Target, a VapC family toxin from a type II toxin-antitoxin system of Brevundimonas: MRYLLDTNVAIWLIAKPERLSGLTLERLGDTSNDLVVSAVSVVEVAIKRSLGKLDINERFIEELQAQDCRFLSVNVRHAWQVSSLPWIHRDPFDRLIVAQAQIEGATLVTSDRTLIDYDVQVLLV

Starting design, a 64-residue minibinder: MSEEYNKLTPKEKEYFAYFLSLALFNEENKDIKDVSPEKFEEYFEALLPIFIEMIKFLKEEAEQ

Modelled complex:
């Protein structure tokens, strides 16, 4: 299974793993699963941290890599897919991540129940 | 599209450059010679409007 983590779940995985259930942690830690974090989440964290709006370890990338997370680049197909999304919610970081999950055939891992309404497989955490 | 880019603050231009570099320099394009001027422009034009919405969203969050 390919799991694409949204930004909040990626933060929880390295900074607040107690927010994730034992079953979720077992699924994400299973070596048969492919754990992916978007470059979009890296951008979101970097900007919020530089603005003083997010207090997170400067080694965010290294800590995700230690969890066997791979990073997914943004490409033109991902960007274009955003234009096809219904306006279910307004967060442009999440909308691009949803588009990436659709293009890449990944299961989106999120705590935001509103994302269930997109045409994508969701693992609610 | 360059007109909307020119309206960004210097700091916002730095953020966009970072976003663009993450998209352009990856496992498939590790070297500057792998990024043609045409590919650079394609990514710039595709990502800029999305980035503008991201900045607007973050500014609106800060005001609440």
């Amino acid at each position: 299974m390919r799991y694409l983590l949204d930004t909040n779940v990626a933060i929880w995985l390295i900074a607040k793993p107690e927010r994730l259930s034992g079953l979720t942690l077992e699924r994400l830690g299973d070596t048969s699963n492919d754990l992916v974090v978007s470059a979009v989440s890296v951008v979101e964290v970097a900007i919020k941290r530089s603005l003083g709006k997010l207090d997170i370890n400067e080694r965010f990338i290294e800590e995700l890599q230690a969890q066997d997370c791979r990073f997914l680049s943004v490409n033109v197909r991902h960007a274009w897919q955003v234009s096809s999304l219904p306006w279910i919610h307004r967060d442009p970081f999440d909308r691009l991540i949803v588009a990436q999950a659709q293009i890449e055939g990944a299961t989106l891992v999120t705590s935001d129940r509103t994302l269930i309404d997109y045409d994508v497989q969701v693992l609610l955490v | 599209m360059s007109e909307e880019y020119n309206k960004l603050t210097p700091k916002e231009k730095e953020y966009f450059a970072y976003f663009l570099s993450l998209a352009l320099f990856n496992e498939e394009n590790k070297d500057i010679k792998d990024v043609s001027p045409e590919k650079f422009e394609e990514y710039f034009e595709a990502l800029l409007p999305i980035f503008i919405e991201m900045i607007k969203f973050l500014k609106e969050e800060a005001e609440q």

The site is a largely hydrophobic surface of helices and loops. Binder helix 2 lies along target Val42, Val43, Ala46, Ile47, Ser50 and Val74. Helix 3 runs from target Val76 across Leu96, Pro92 and Phe93 to a charged rim that includes Lys48 and Arg90. All structures and effects described here are computed, and no binding has been measured.

## Mutant 1

N26S with L58Y is predicted to diminish binding. In the parent, loop residue Asn26 grazes target Ser73, while Leu58 in helix 3 rests on target Ile47, Lys48 and Phe93. Tyrosine may be too bulky there, but the mutant has no reliable structure to confirm this.

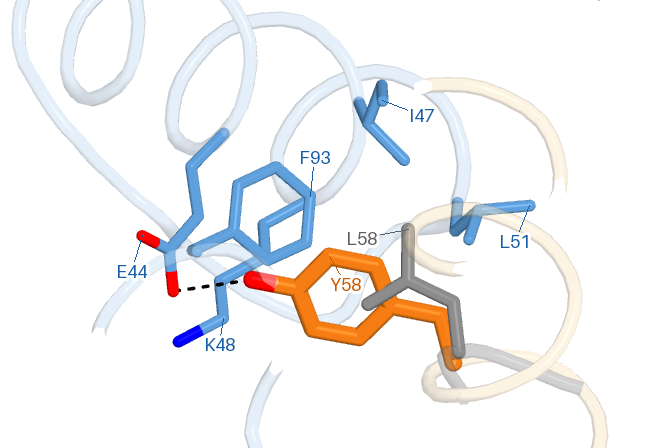
L58Y near target Ile47, Lys48 and Phe93, with the old side chain in gray, the new one in orange and target residues in blue. The close-ups each come from a single predicted structure, whose polar contacts are dashed; the text follows the consensus of the predictions, so the two can differ.

## Mutant 2

Y15L and A23L, both in helix 2, are together expected to hurt. The model cannot place this mutant with confidence. Leucine cannot keep the hydrogen bond from Tyr15 to target Ser50, and at position 23 it may crowd target Val74. Either change could be responsible.

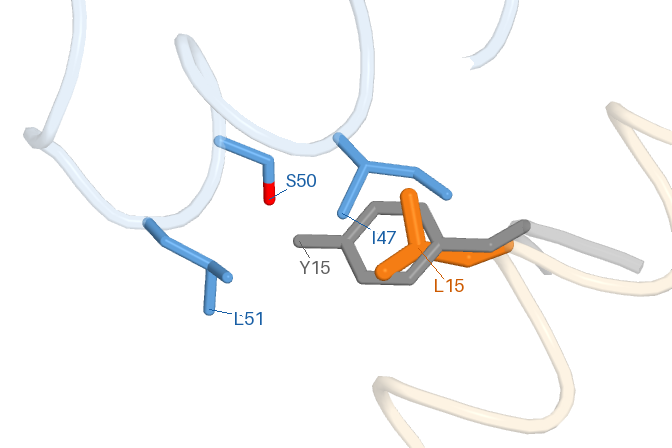
Y15L beside target Ile47, Ser50 and Leu51.

## Mutant 3

Combining E42K and L58Y in helix 3 is predicted to destabilize the complex, leaving its geometry uncertain. E42K reverses the charge of a side chain lying against target Val76. A second loss involving Tyr58 casts suspicion on its large ring, without isolating it.

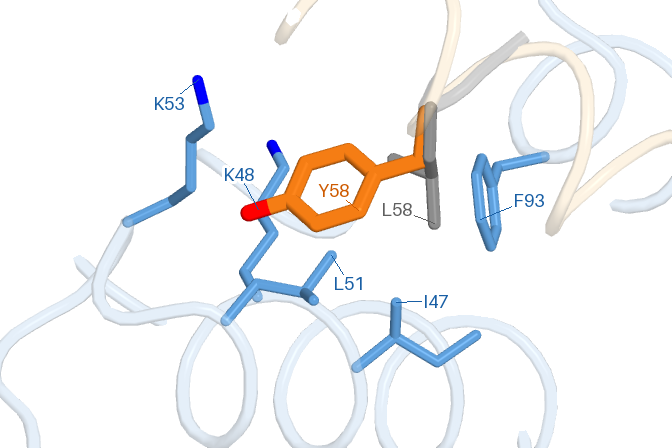
L58Y among target Ile47, Lys48, Leu51, Lys53 and Phe93.

## Mutant 4

With I50E and E61L in helix 3, the design is less likely to bind, by the model. The parent's Ile50 sits against target Ala79 and Leu96, whereas Glu61 hardly reaches target Lys48. No dependable pose emerges, plausibly because burying a carboxylate at position 50 is costly.

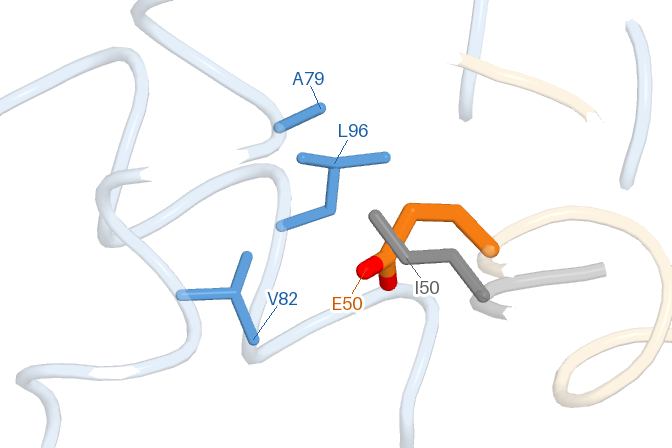
I50E facing target Ala79, Val82 and Leu96.

## Mutant 5

A23N with I50L is predicted to boost binding. Asn23 keeps alanine's contact with target Val74, adds a hydrogen bond to that residue's backbone and meets target Ser73. Leu50 retains target Ala79 and Leu96 and also reaches Val82. Elsewhere, Tyr18 gains target Val42, and Phe19 gains target Val40 and Val74. Both the amide's backbone pairing and the wider nonpolar packing may contribute. This mutant becomes the parent.

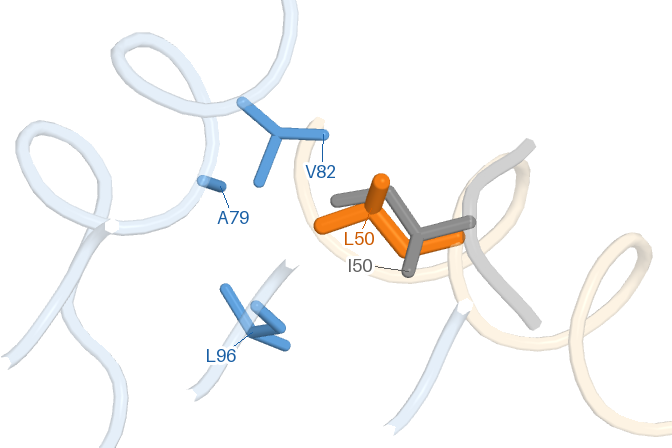
I50L with target Ala79, Val82 and Leu96.

## Mutant 6

L22W plus Y43E is expected to reduce affinity sharply. In the parent, Leu22 of helix 2 lies on target Ala39 and Val42 and makes a backbone hydrogen bond to target Ser73. Tyr43 of helix 3 covers target Asn75 and Val76. The mutant's placement is unresolved; tryptophan may overfill the first site, while glutamate removes aromatic surface from the second.

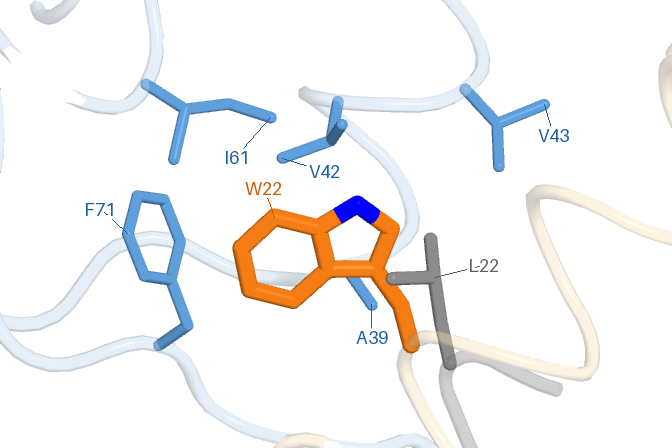
L22W near target Ala39, Val42, Val43 and Ile61.

## Mutant 7

Together, N23I and M54F are predicted to destabilize the complex severely. Isoleucine lacks the amide that bonds to the backbone of target Val74. In helix 3, flexible Met54 fits among target Val40, Pro92, Phe93 and Leu96, where a rigid ring may not. Without a trustworthy pose, both explanations are tentative.

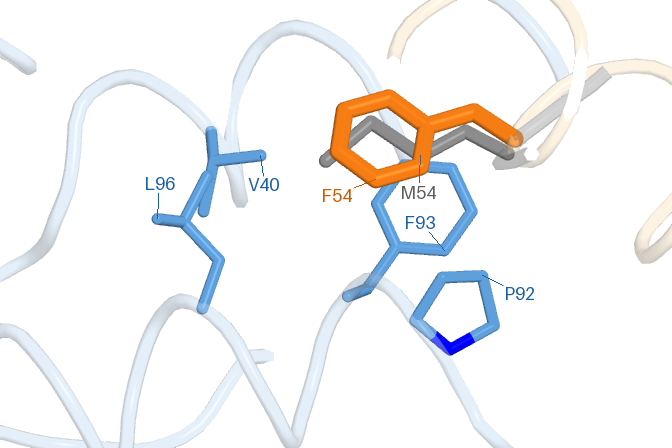
M54F among target Val40, Pro92, Phe93 and Leu96.

## Mutant 8

The pair F19I and E53D is expected to hurt greatly. Phe19 in helix 2 spans target Val40, Val43 and Val74, and Glu53 in helix 3 leans on target Pro92. The new contacts cannot be assigned, but a smaller, branched isoleucine may cover the valine cluster poorly.

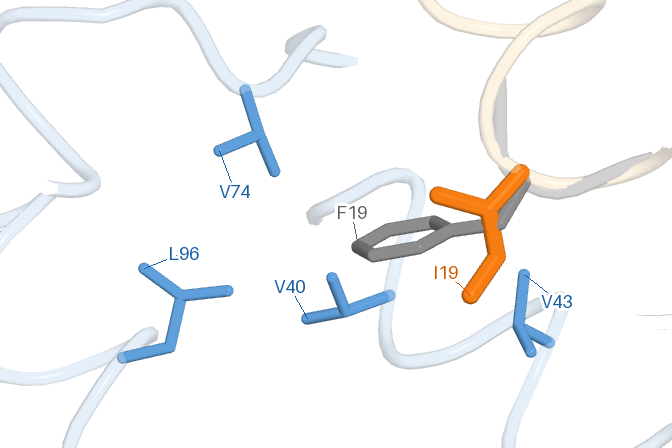
F19I beside target Val40, Val43, Val74 and Leu96.

## Mutant 9

N26D with A62V is predicted to leave binding about the same. Before and after, position 26 only brushes target Ser73, as position 62 at the end of helix 3 does target Lys53. Such marginal contacts probably explain the tolerance, and neither mutation is kept.

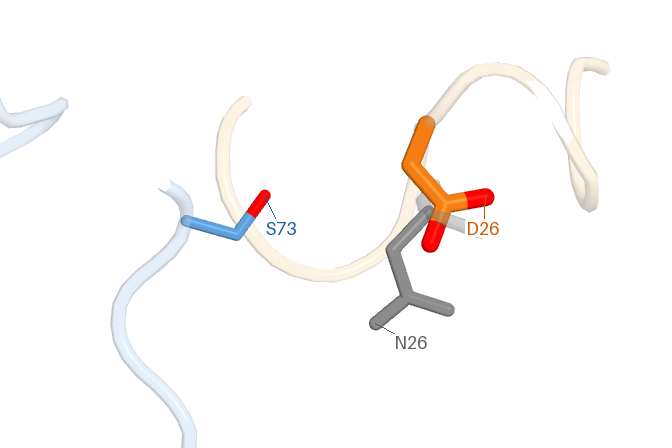
N26D next to target Ser73.

## Mutant 10

Carrying N23Q and A62V, the design is far less likely to bind, by the model, and has no well-defined pose. Since A62V is tolerated in mutant 9, N23Q is the likelier cause. Glutamine's extra methylene may push the amide out of register with the backbone of target Val74.

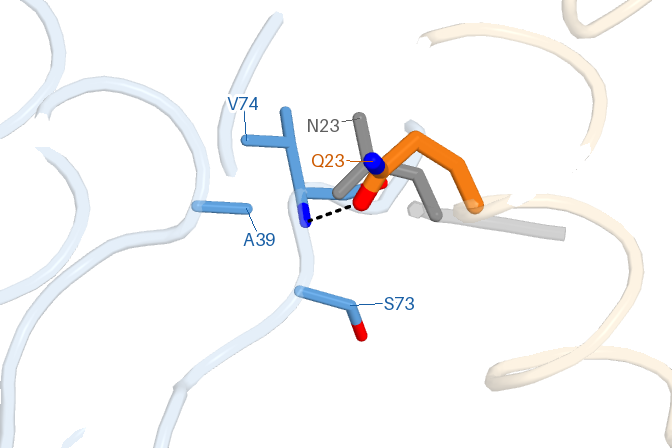
N23Q near target Ala39, Ser73 and Val74.

## Mutant 11

Y15L with E53D is expected to enhance affinity. Leu15 gives up the hydrogen bond to target Ser50 and lies on target Ala46 and Ile47, a nonpolar match, while Asp53 stays on target Pro92. Asn26 now hydrogen-bonds to target Ser73, and Phe51 and Ile55 close onto target Ile47. Phe19 and Met54 lose target Val40, and Leu50 loses target Val82.

Both mutations pass into the parent. Their success here suggests that A23L and F19I drive the losses in mutants 2 and 8, although the backgrounds differ.

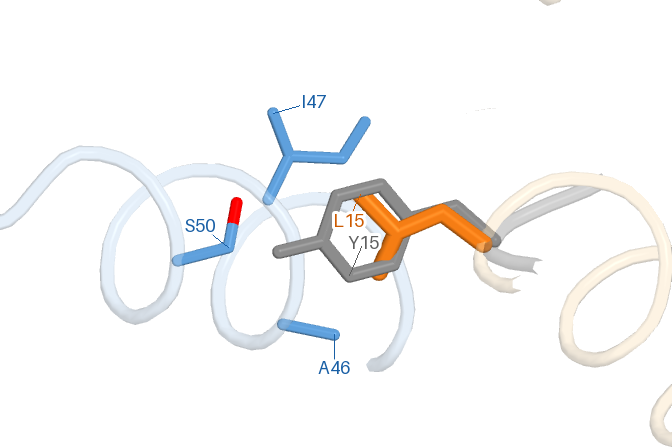
Y15L with target Ala46, Ile47 and Ser50.

## Mutant 12

Introducing L22I and F57W is predicted to diminish binding greatly. Ile22 touches target Ala39 and Val42, as leucine does. In helix 3, Trp57 keeps phenylalanine's contacts with target Asp91, Pro92 and Phe93 and adds Arg90. These contacts do not explain the loss.

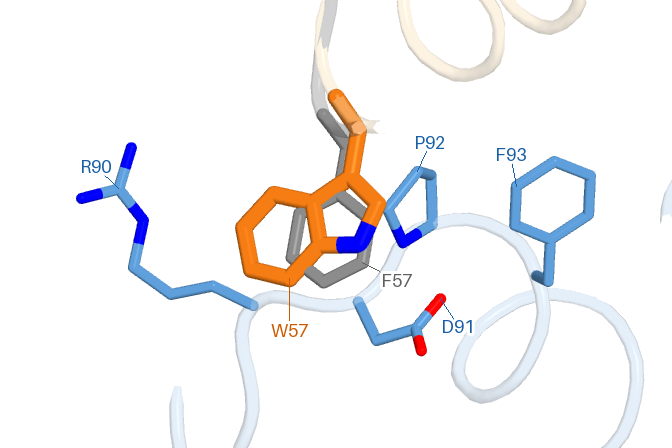
F57W against target Arg90, Asp91, Pro92 and Phe93.

## Mutant 13

Y43P alongside F57W is predicted to destabilize the complex strongly. The model finds no convincing arrangement. Proline removes the ring that covers target Asn75 and Val76 and, lacking a backbone NH, may also distort binder helix 3.

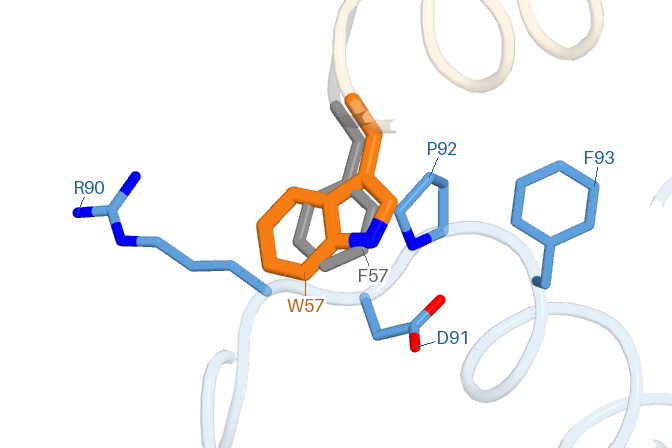
F57W and target residues Arg90 to Phe93.

## Mutant 14

L22H and F57I are jointly expected to reduce affinity steeply. Histidine brings polarity to the nonpolar patch at target Ala39 and Val42, and isoleucine removes the flat ring lying on target Pro92 and Phe93. Either could matter, and the bound geometry is too uncertain to decide.

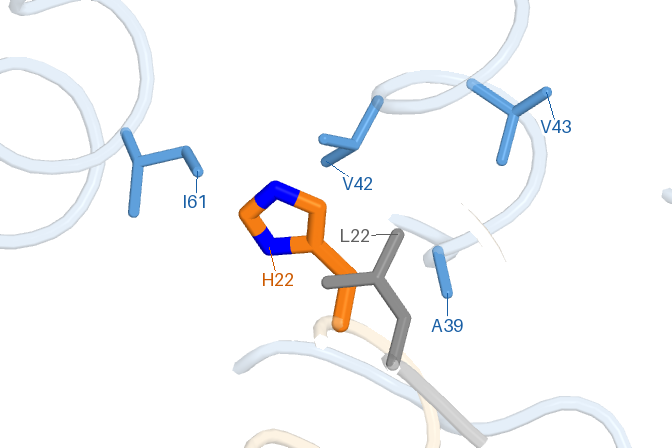
L22H facing target Ala39, Val42, Val43 and Ile61.

## Mutant 15

With F57E and L58K, the design is much less likely to bind, by the model. Two hydrophobic side chains that meet target Phe93 become charged, and no credible pose remains. Glu57 may be repelled by target Asp91, and Lys58 by target Lys48.

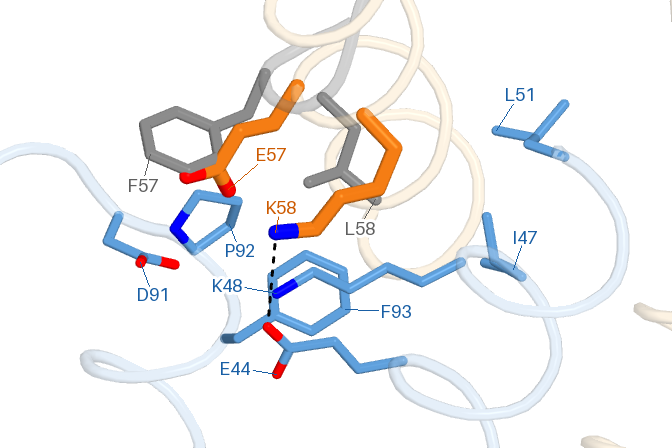
L58K and F57E near target Ile47, Lys48, Asp91, Pro92 and Phe93.

## Mutant 16

K11Q plus N23Q is expected to hurt badly, and the binder cannot be positioned reliably. Lys11 in helix 2 only skims target Ser50. As in mutant 10, the probable cause is disruption of the hydrogen bond from Asn23 to target Val74.

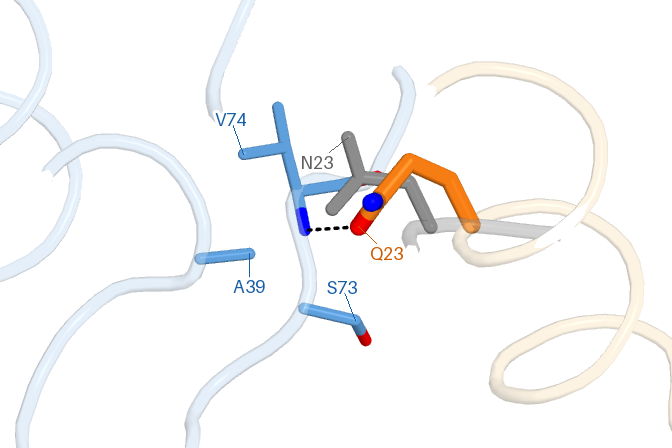
N23Q beside target Ala39, Ser73 and Val74.

## Mutant 17

L50S with F57Y is predicted to make little difference to binding. Tyr57 preserves the contacts with target Asp91, Pro92 and Phe93. Ser50 loses target Ala79 and scarcely reaches Leu96, so either that packing is dispensable or tyrosine compensates. The parent is unchanged.

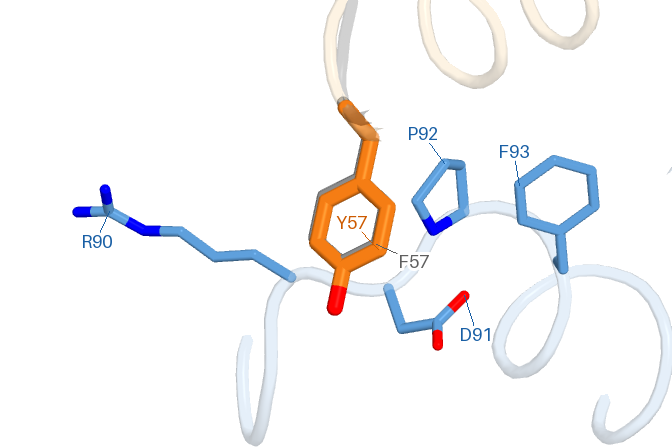
F57Y with target Arg90, Asp91, Pro92 and Phe93.

## Mutant 18

F57W with L58A is predicted to stabilize the complex. Trp57 covers target Asp91, Pro92 and Phe93 and extends to Arg90. Ala58 gives up leucine's packing, only grazing target Ile47, Leu51 and Phe93. Further along, Lys59 now meets target Leu51, Glu61 forms a salt bridge with target Lys48, and Ala62 makes a backbone hydrogen bond to target Lys53.

The small alanine may make room for tryptophan and let the helix end settle closer. That would fit the losses in mutants 12 and 13, which retain Leu58, although each has another mutation that could be responsible. F57W and L58A are both kept.

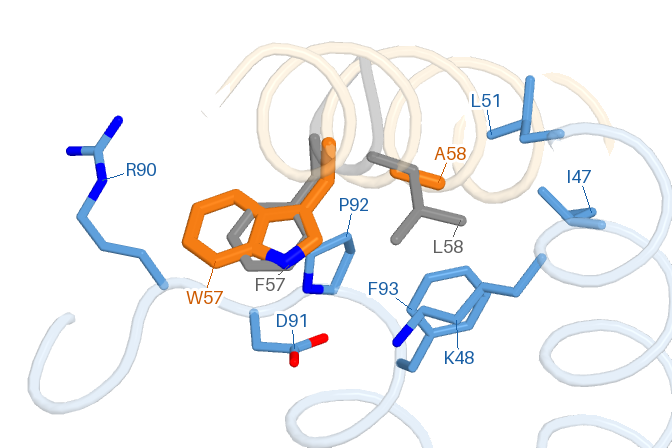
F57W and L58A among target Ile47, Lys48, Leu51 and Arg90 to Phe93.

## Final design

The best design carries Y15L, A23N, I50L, E53D, F57W and L58A, and is predicted to bind far better than the start.

Its sequence: MSEEYNKLTPKEKELFAYFLSLNLFNEENKDIKDVSPEKFEEYFEALLPLFIDMIKWAKEEAEQ

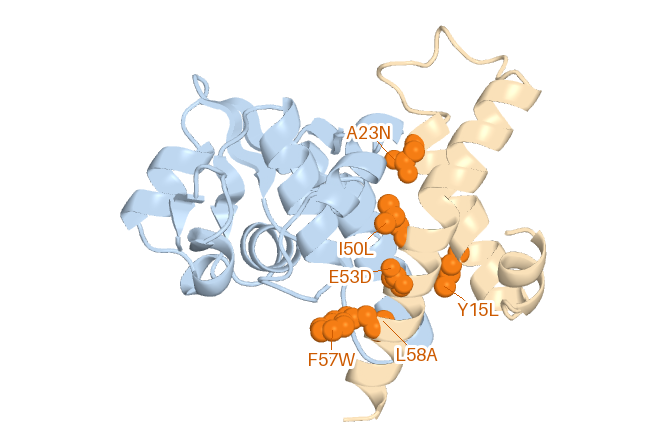
The whole final complex, with the target in pale blue, the binder in pale orange and side chains that differ from the start as orange spheres.

## What the predictions favor

On binder helix 2, the predictions favor hydrophobic side chains: Leu15, Tyr18, Phe19 and Leu22 cover the target helix from Ala39 to Ile47. Short amides suit the adjoining target loop, with Asn23 bonding to the backbone of target Val74 and the more tolerant Asn26 to target Ser73.

On helix 3, they favor Tyr43 over target Val76, an uncharged residue such as leucine at 50, flexible Met54, and an aromatic ring at 57 against target Pro92 and Phe93. Tryptophan at 57 does best beside a small residue at 58, with acidic Glu61 meeting target Lys48.

The changes to avoid are inferred from paired mutations, so individual blame is uncertain. They include leucine, isoleucine or glutamine at 23, replacement of Leu22, loss of the rings at 19, 43 or 57, aromatic bulk at 54 or 58, charge at 50, 57 or 58, and proline within helix 3.